The target was a polymerase beta nucleotidyltransferase domain-containing protein from Lachnospiraceae. Its site was a largely helical surface, with exposed hydrophobic side chains bordered by glutamates and a polar loop.

Target sequence: MTSLCRKIISEGNKLSRGKNYKMGIVGSIVKGECSYSSDIDIVVDFRNISLEEMLNIEEFFSGKFNRKVDIVNLPLLEEEDEELDNMLIRDGIGANEYSIYKSIKKEVVWFGEKP

Starting minibinder, 81 residues: NDRELLIELYDEIQAIIDEGEEDPFEQILELIEEKLKELSPEVAEELREMAREVVAEYGGSPAMHFYAMRAIQRAVKEFAR

Predicted complex (target, then binder):
Amino acid sequence: MTSLCRKIISEGNKLSRGKNYKMGIVGSIVKGECSYSSDIDIVVDFRNISLEEMLNIEEFFSGKFNRKVDIVNLPLLEEEDEELDNMLIRDGIGANEYSIYKSIKKEVVWFGEKP
Amino acid sequence: NDRELLIELYDEIQAIIDEGEEDPFEQILELIEEKLKELSPEVAEELREMAREVVAEYGGSPAMHFYAMRAIQRAVKEFAR
């Protein structure tokens, strides 16, 4: 894991302590593969998070690391995935084991948790 | 002012979805139409065009309305960014 990845995770750990919901990170940062231009992909486990709160999180990371930040609302992504799986099962195809939701759920590293 | 209105729109769409009503898609489209009247002309036109595209792609099938509503929310977030 590069020193940039450690810095991003360290700042995320600090931010998450002030929140009453879980925050985490996925993608190249947690895989230790980040480049100087890698996006920061933040995950939140707070279904009813306001847009203003999401924008504040994005600005926190983009202001410190000068790169694009995306936020994934995990509960909402789960709902989308369940709807698609229900359609696929009804049509005889079966659930998509490799959906974006299931990948993120498996790979997310929650801030405040030791590796 | 447009940023604040778009933030409000996003959260209002989420609240409607969370109410658990059957198929809130028409209610969300009506909310957008009301919000368009308050936005600057340039932003209103961009939002209107996005809404037309989503309705054209997803709006003809009730099964797709869930994805349409999420697509609208993502676009509103991008406009507010």

All structures and binding outcomes described here were computational predictions, and none was measured experimentally.

The starting binder engaged the site mainly through helices 1 and 4. In helix 1, I7 and Y10 covered target L51, D11 hydrogen-bonded to that leucine's backbone, and R3 and D18 formed salt bridges with target E59 and R47, respectively. In helix 4, R70 and R74 paired with target E80, while K77 joined the binder's terminal R81 in pairing with target E58. Every mutation was in the binder, and each mutant was built on and compared with the incumbent, the best design up to that point.

## Mutant 1: K77F

K77F, in helix 4, was predicted to be beneficial and was carried forward. The lysine had rested on target L51 and formed a salt bridge with target E58. Phenylalanine gave up that bridge but lay against target L51, M54, L55, E58 and I71, and binder A80 also reached target L55. Broader coverage of this mostly hydrophobic patch plausibly outweighed the lost charge pair in this background.

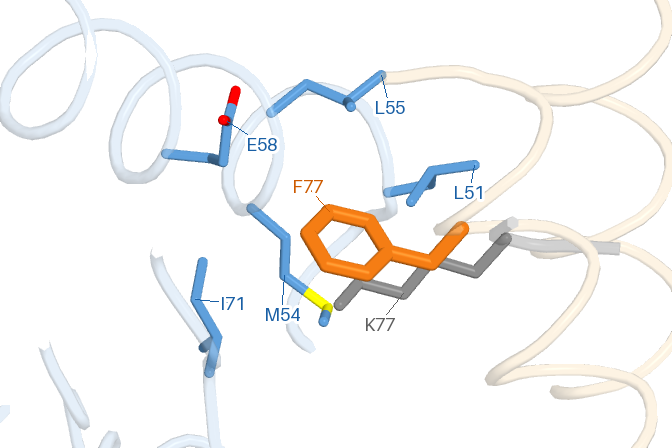
K77F beside target L51, M54, L55, E58 and I71, with the old side chain gray, the new one orange and target residues blue. Dashes in these pictures mark polar contacts in a single prediction; the text goes by what most predictions agree on, which may be fewer bonds.

## Mutant 2: R70Y and F77L

The helix 4 pair R70Y and F77L scored far below the incumbent and was discarded. It removed an arginine that had contacted target L76 and E80, along with the ring covering the hydrophobic patch. The mutant could not be placed reliably on the target, so contacts could not explain the loss or divide it between the mutations.

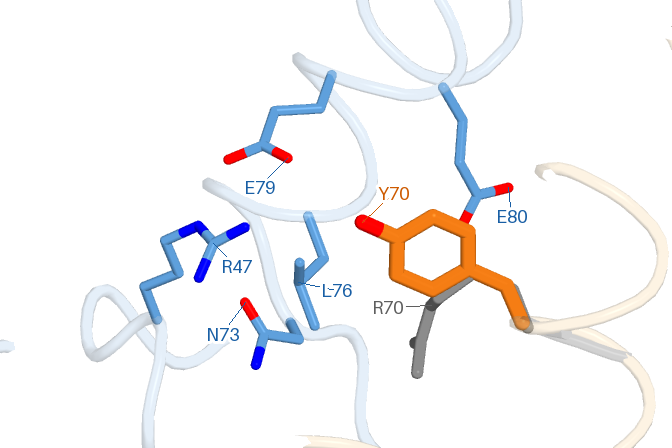
R70Y, superimposed on the earlier design's pose, with target R47, N73, L76, E79 and E80.

## Mutant 3: E4Q and Y67F

Combining E4Q in helix 1 with Y67F in helix 4 was predicted to be beneficial, and both were retained. Binder position 4 had no persistent contact before or after. Binder Y67 had touched target E80 and hydrogen-bonded to its backbone, whereas phenylalanine lay along target E80, E83, L84 and M87. Losing the hydroxyl may have let the ring settle onto a less polar surface, although neither mutation was tested alone.

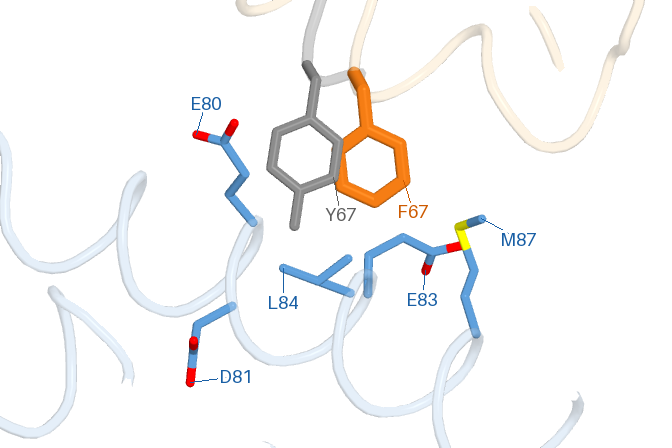
Y67F with target E80, D81, E83, L84 and M87.

## Mutant 4: R70I and F77L

R70I with F77L, both in helix 4, was predicted to be strongly deleterious, and the incumbent stood. Isoleucine still touched target L76 but no longer engaged target E80. Leucine met target L51 and M54, missing target L55 and I71, which the phenylalanine had reached. Either shortened side chain could have contributed.

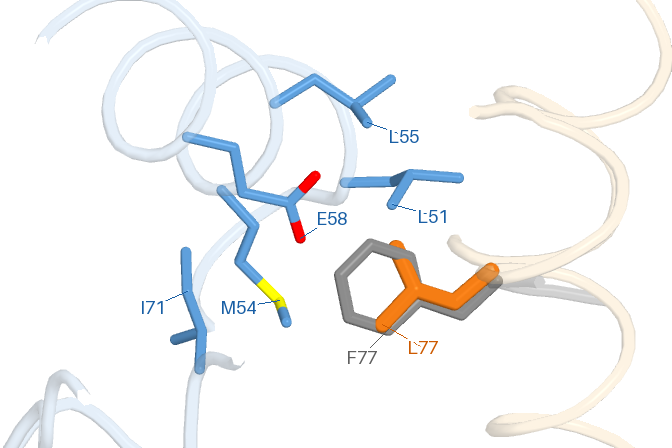
F77L with target L51, M54, L55, E58 and I71.

## Mutant 5: F77L and R81Y

With F77L in helix 4 and R81Y in the terminal loop, the binder scored far below the incumbent, and neither mutation was kept. Binder R81 had supplied a salt bridge to target E58 and a hydrogen bond to the backbone of target V69. Tyrosine could not replace that charge, but no dependable bound arrangement emerged from which to read new contacts.

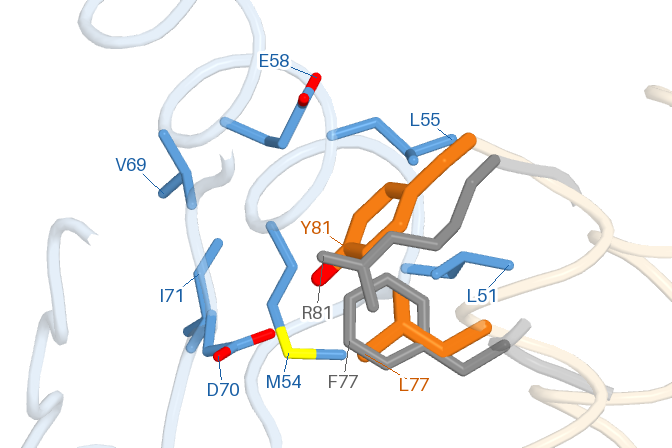
R81Y and F77L with target L51, M54, L55, E58, V69, D70 and I71.

## Mutant 6: V76I

The helix 4 mutant V76I scored above the incumbent and replaced it. Valine had made no lasting target contact, and isoleucine, larger by one carbon, only grazed target L51. Elsewhere, binder F77 regained target M54 and E58 and binder R3 reached target L55, while binder Y10 lost target M54. The benefit may therefore have come indirectly, through adjusted packing nearby.

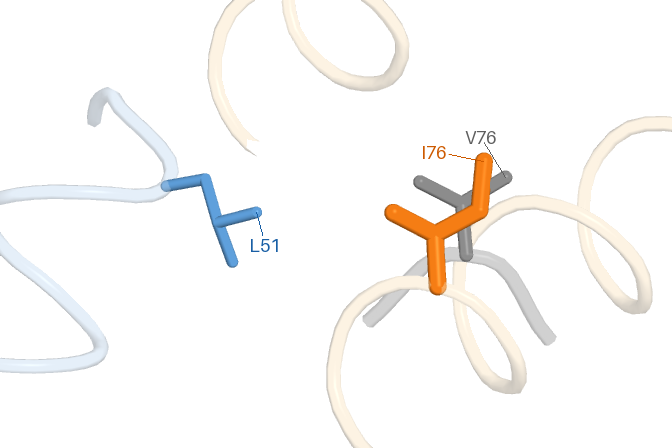
V76I with target L51.

## Mutant 7: R74H

R74H, in helix 4, was predicted to be strongly deleterious and was rejected. Arginine had formed a salt bridge with target E80, which histidine scarcely reached. Binder R3, I7 and F77 also lost some packing. Because histidine is shorter and mostly uncharged at neutral pH, the result suggested that this position needed a long, positive side chain.

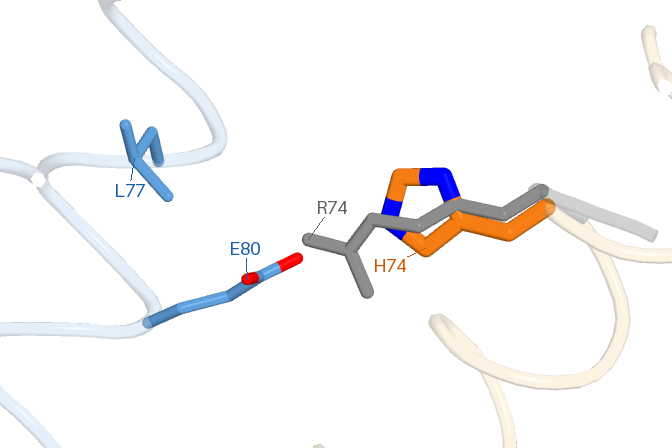
R74H with target L77 and E80.

## Mutant 8: D18Y and R74L

Together, D18Y in helix 1 and R74L in helix 4 scored below the incumbent and were dropped. Tyrosine leaned on target R47 where aspartate had formed a salt bridge, and leucine offered no stable replacement for the bridge to target E80. Binder Q14 gained a hydrogen bond to the backbone of target R47, apparently too little to compensate for the missing charge pairs.

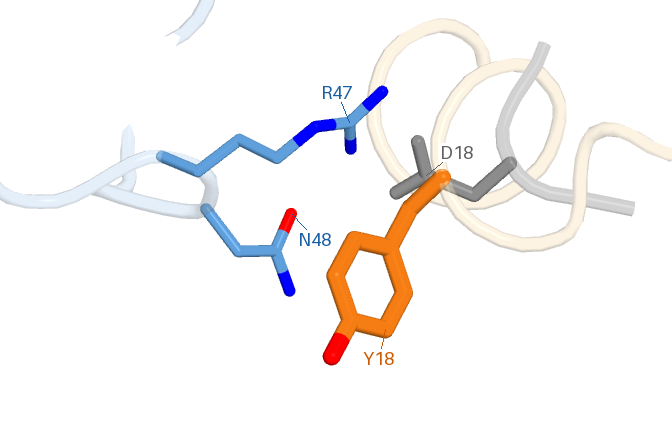
D18Y with target R47 and N48.

## Mutant 9: F77Y

Adding a hydroxyl in helix 4 through F77Y was predicted to be deleterious, so phenylalanine stayed. Tyrosine hydrogen-bonded to target E58 and remained on target L51 and L55, but lost target M54 and I71. Binder R3 and A80 also parted from target L55. Accommodating the polar group may have cost more in packing than the hydrogen bond returned.

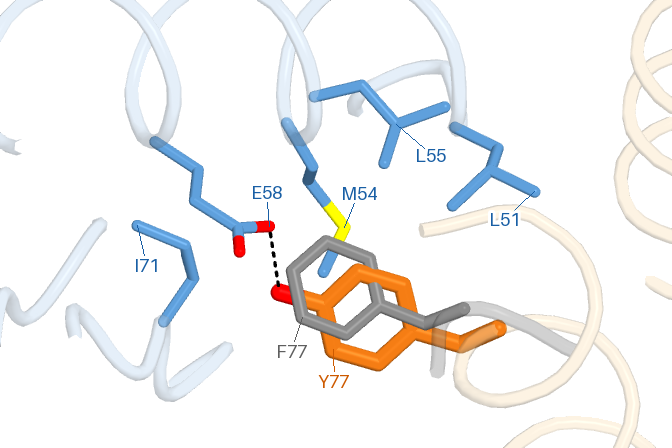
F77Y with target L51, M54, L55, E58 and I71.

## Mutant 10: R81N

R81N, at the binder's C terminus, scored below the incumbent and was not adopted. Asparagine still lay against target E58, but a hydrogen bond replaced the salt bridge, and the bond to the backbone of target V69 disappeared. Arginine's charge and reach probably suited this acidic edge better than a short, neutral amide did.

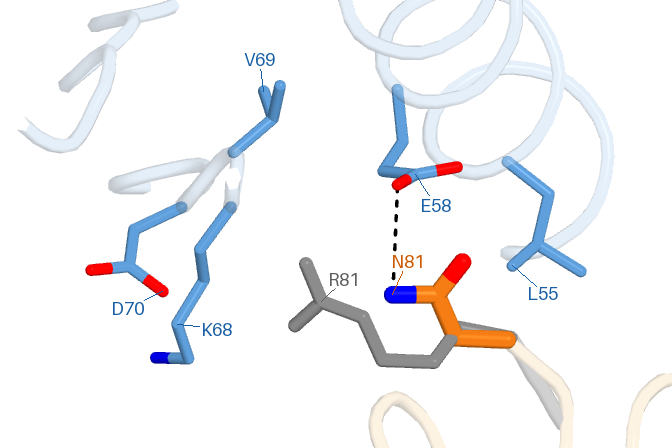
R81N with target L55, E58, K68, V69 and D70.

## Mutant 11: D11Q and R70A

The pairing of D11Q in helix 1 with R70A in helix 4 was predicted to be strongly deleterious and was set aside. Binder D11 had sat against target S50 and hydrogen-bonded to the backbone of target L51, an interaction likely to be sensitive to side-chain length. Alanine removed most of the side chain that had engaged target L76 and E80. The mutant's placement was too uncertain to interpret, and the two effects could not be separated.

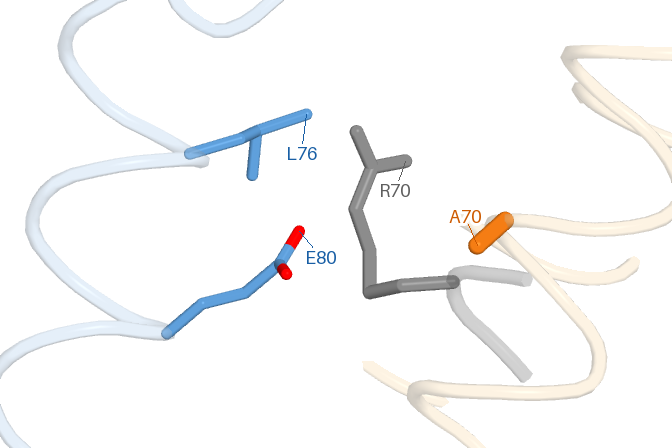
R70A, overlaid on the earlier design's pose, with target L76 and E80.

## Mutant 12: F77L

On its own, F77L in helix 4 scored below the incumbent and was discarded. Leucine held only target L51, giving up the ring's contacts with target M54, L55, E58 and I71. The bridge from binder R70 to target E80 also opened. Hydrophobicity alone thus seemed insufficient without the reach to span the patch. The earlier double mutants containing F77L had fallen further, hinting at added costs from their partner mutations, although their backgrounds differed.

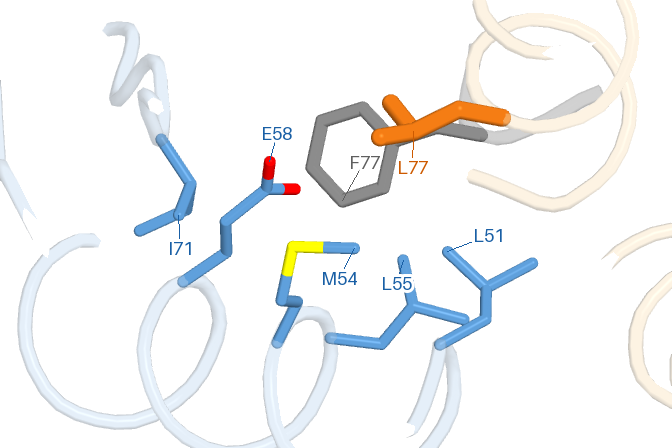
F77L beside target L51, M54, L55, E58 and I71.

## Mutant 13: D18N and R74L

D18N in helix 1 plus R74L in helix 4 was predicted to be deleterious, leaving the incumbent in place. Asparagine exchanged the salt bridge with target R47 for hydrogen bonds to target R47 and N48. Leucine again failed to engage target E80, and binder F77 lost target M54 and E58. Keeping binder position 18 polar did not rescue the combination, though the effect of D18N alone remained unknown.

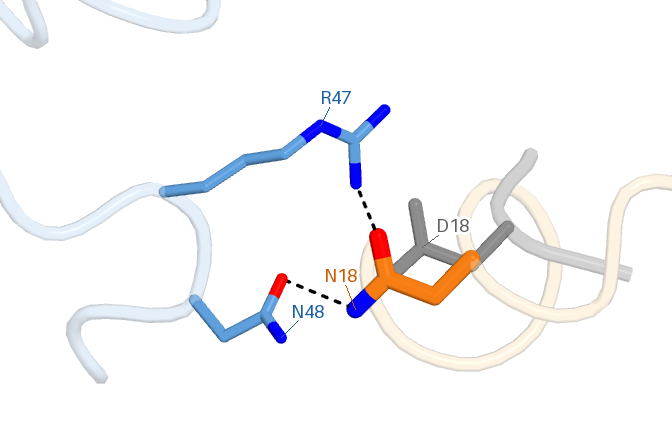
D18N with target R47 and N48.

## Mutant 14: F66R

F66R, in helix 4, was predicted to be neutral and was not carried forward. Phenylalanine had lain across target E79, E80 and E83, yet arginine found no consistent partner among them. Binder R70 switched its salt bridge from target E80 to target E79 and approached the like-charged target R47. The ring appeared replaceable, and placing a positive charge near acidic residues did not guarantee that it would pair.

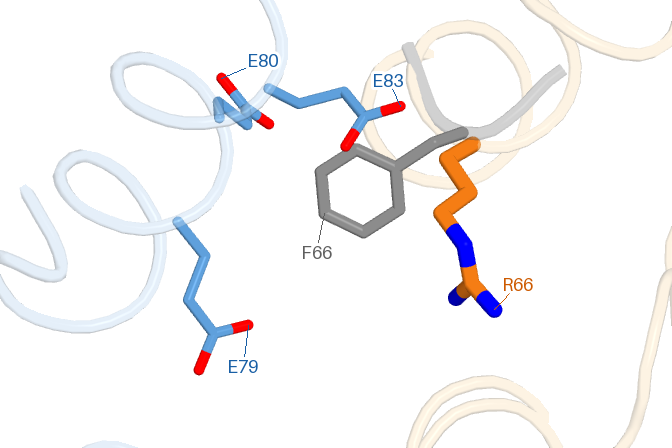
F66R with target E79, E80 and E83.

## Mutant 15: F77K

The helix 4 reversion F77K scored about level with the incumbent, which was retained. Lysine kept target L51 and restored the salt bridge with target E58, while surrendering target M54, L55 and I71. Charge pairing may have offered an alternative to broad packing that neither leucine nor tyrosine could supply. The contacts did not explain why phenylalanine's earlier advantage was absent in this background.

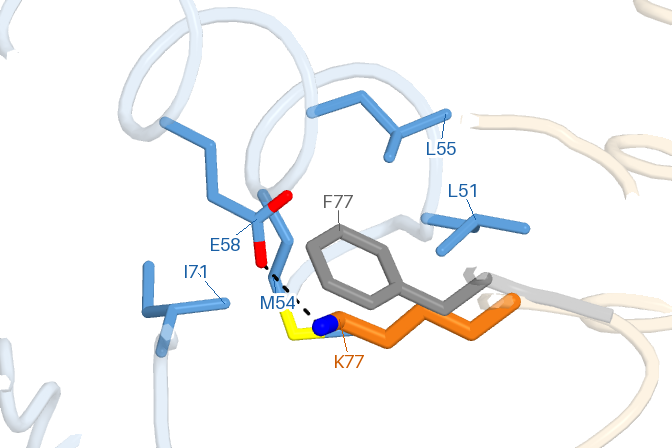
F77K with target L51, M54, L55, E58 and I71.

## Mutant 16: R70K

R70K, in helix 4, was predicted to be beneficial and entered the incumbent. Lysine rested on target E80 without arginine's salt bridge or its contact with target L76. Binder Q14 took up target L76, binder Y10 regained target M54, and binder E78 no longer sat near the like-charged target D70, although binder R3 and A80 lost target L55. The gain may have lain in these surrounding adjustments, since the mutated residue itself made less contact.

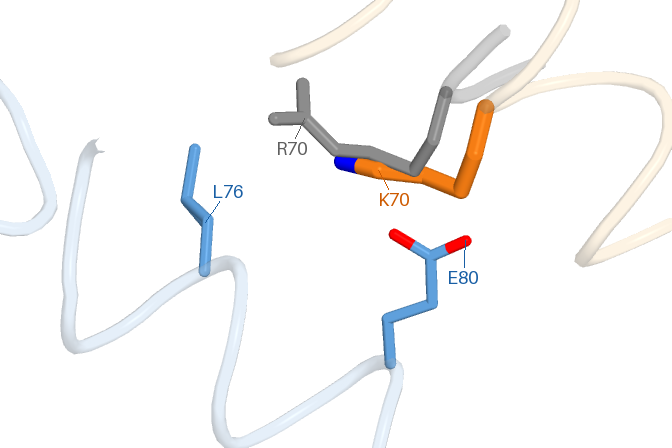
R70K with target L76 and E80.

## Mutant 17: D18Y

Alone, D18Y in helix 1 scored far below the incumbent and was rejected. Tyrosine lay against target R47 and N48 in place of the salt bridge to target R47. Binder K70 left target E80 to pair with target E79, and binder I7 and F77 lost some packing. The result suggested that a bulky neutral ring was a poor substitute for the acid. Why the drop exceeded that of D18Y with R74L, made on an earlier incumbent, was unclear.

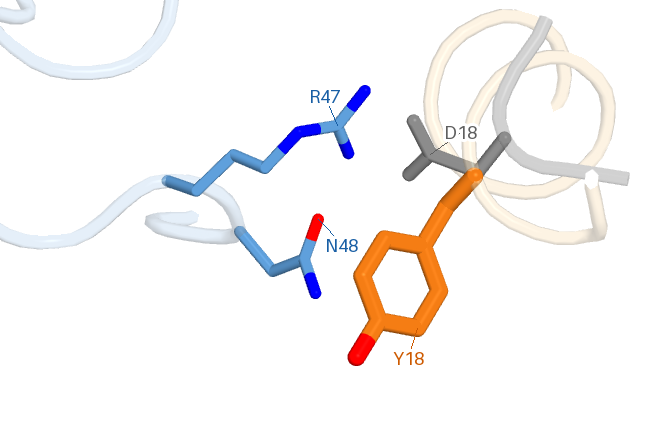
D18Y beside target R47 and N48.

## Final design and target preferences

The best design was mutant 16, which carried E4Q, Y67F, R70K, V76I and K77F. It scored far above the starting binder, and its interface was predicted with confidence.

Final sequence: NDRQLLIELYDEIQAIIDEGEEDPFEQILELIEEKLKELSPEVAEELREMAREVVAEYGGSPAMHFFAMKAIQRAIFEFAR

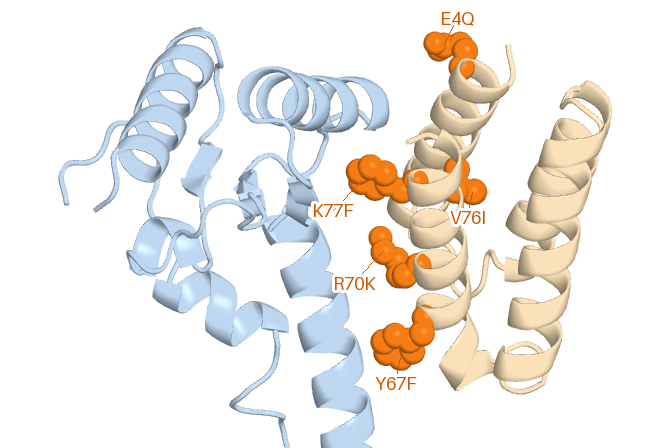
The whole final complex, with the target pale blue, the binder pale orange and side chains differing from the start as orange spheres.

The predictions favored hydrophobic coverage around target L51, M54 and L55, provided by binder I7, Y10 and F77. At binder position 77, phenylalanine was preferred to leucine or tyrosine, although lysine paired with target E58 matched it in a later background. Isoleucine was preferred to valine at binder position 76. Binder F67 extended the packing to target L84 and M87, with the caveat that it arrived together with E4Q.

Around this center, the predictions favored complementary charges: binder D18 opposite target R47, binder R74 opposite target E80, and binder R81 beside target E58 and D70. Binder R3 and D11 kept their links to target E59 and the backbone of target L51, but neither was varied alone. Binder position 70 did best with lysine, and its uncharged replacements fared poorly, though only in double mutants. Binder position 66 tolerated arginine. The changes to avoid, according to these predictions, were shrinking the ring at binder position 77 to leucine, adding a hydroxyl to it, and neutralizing binder positions 18, 74 or 81, even where the replacement offered new packing or hydrogen bonds.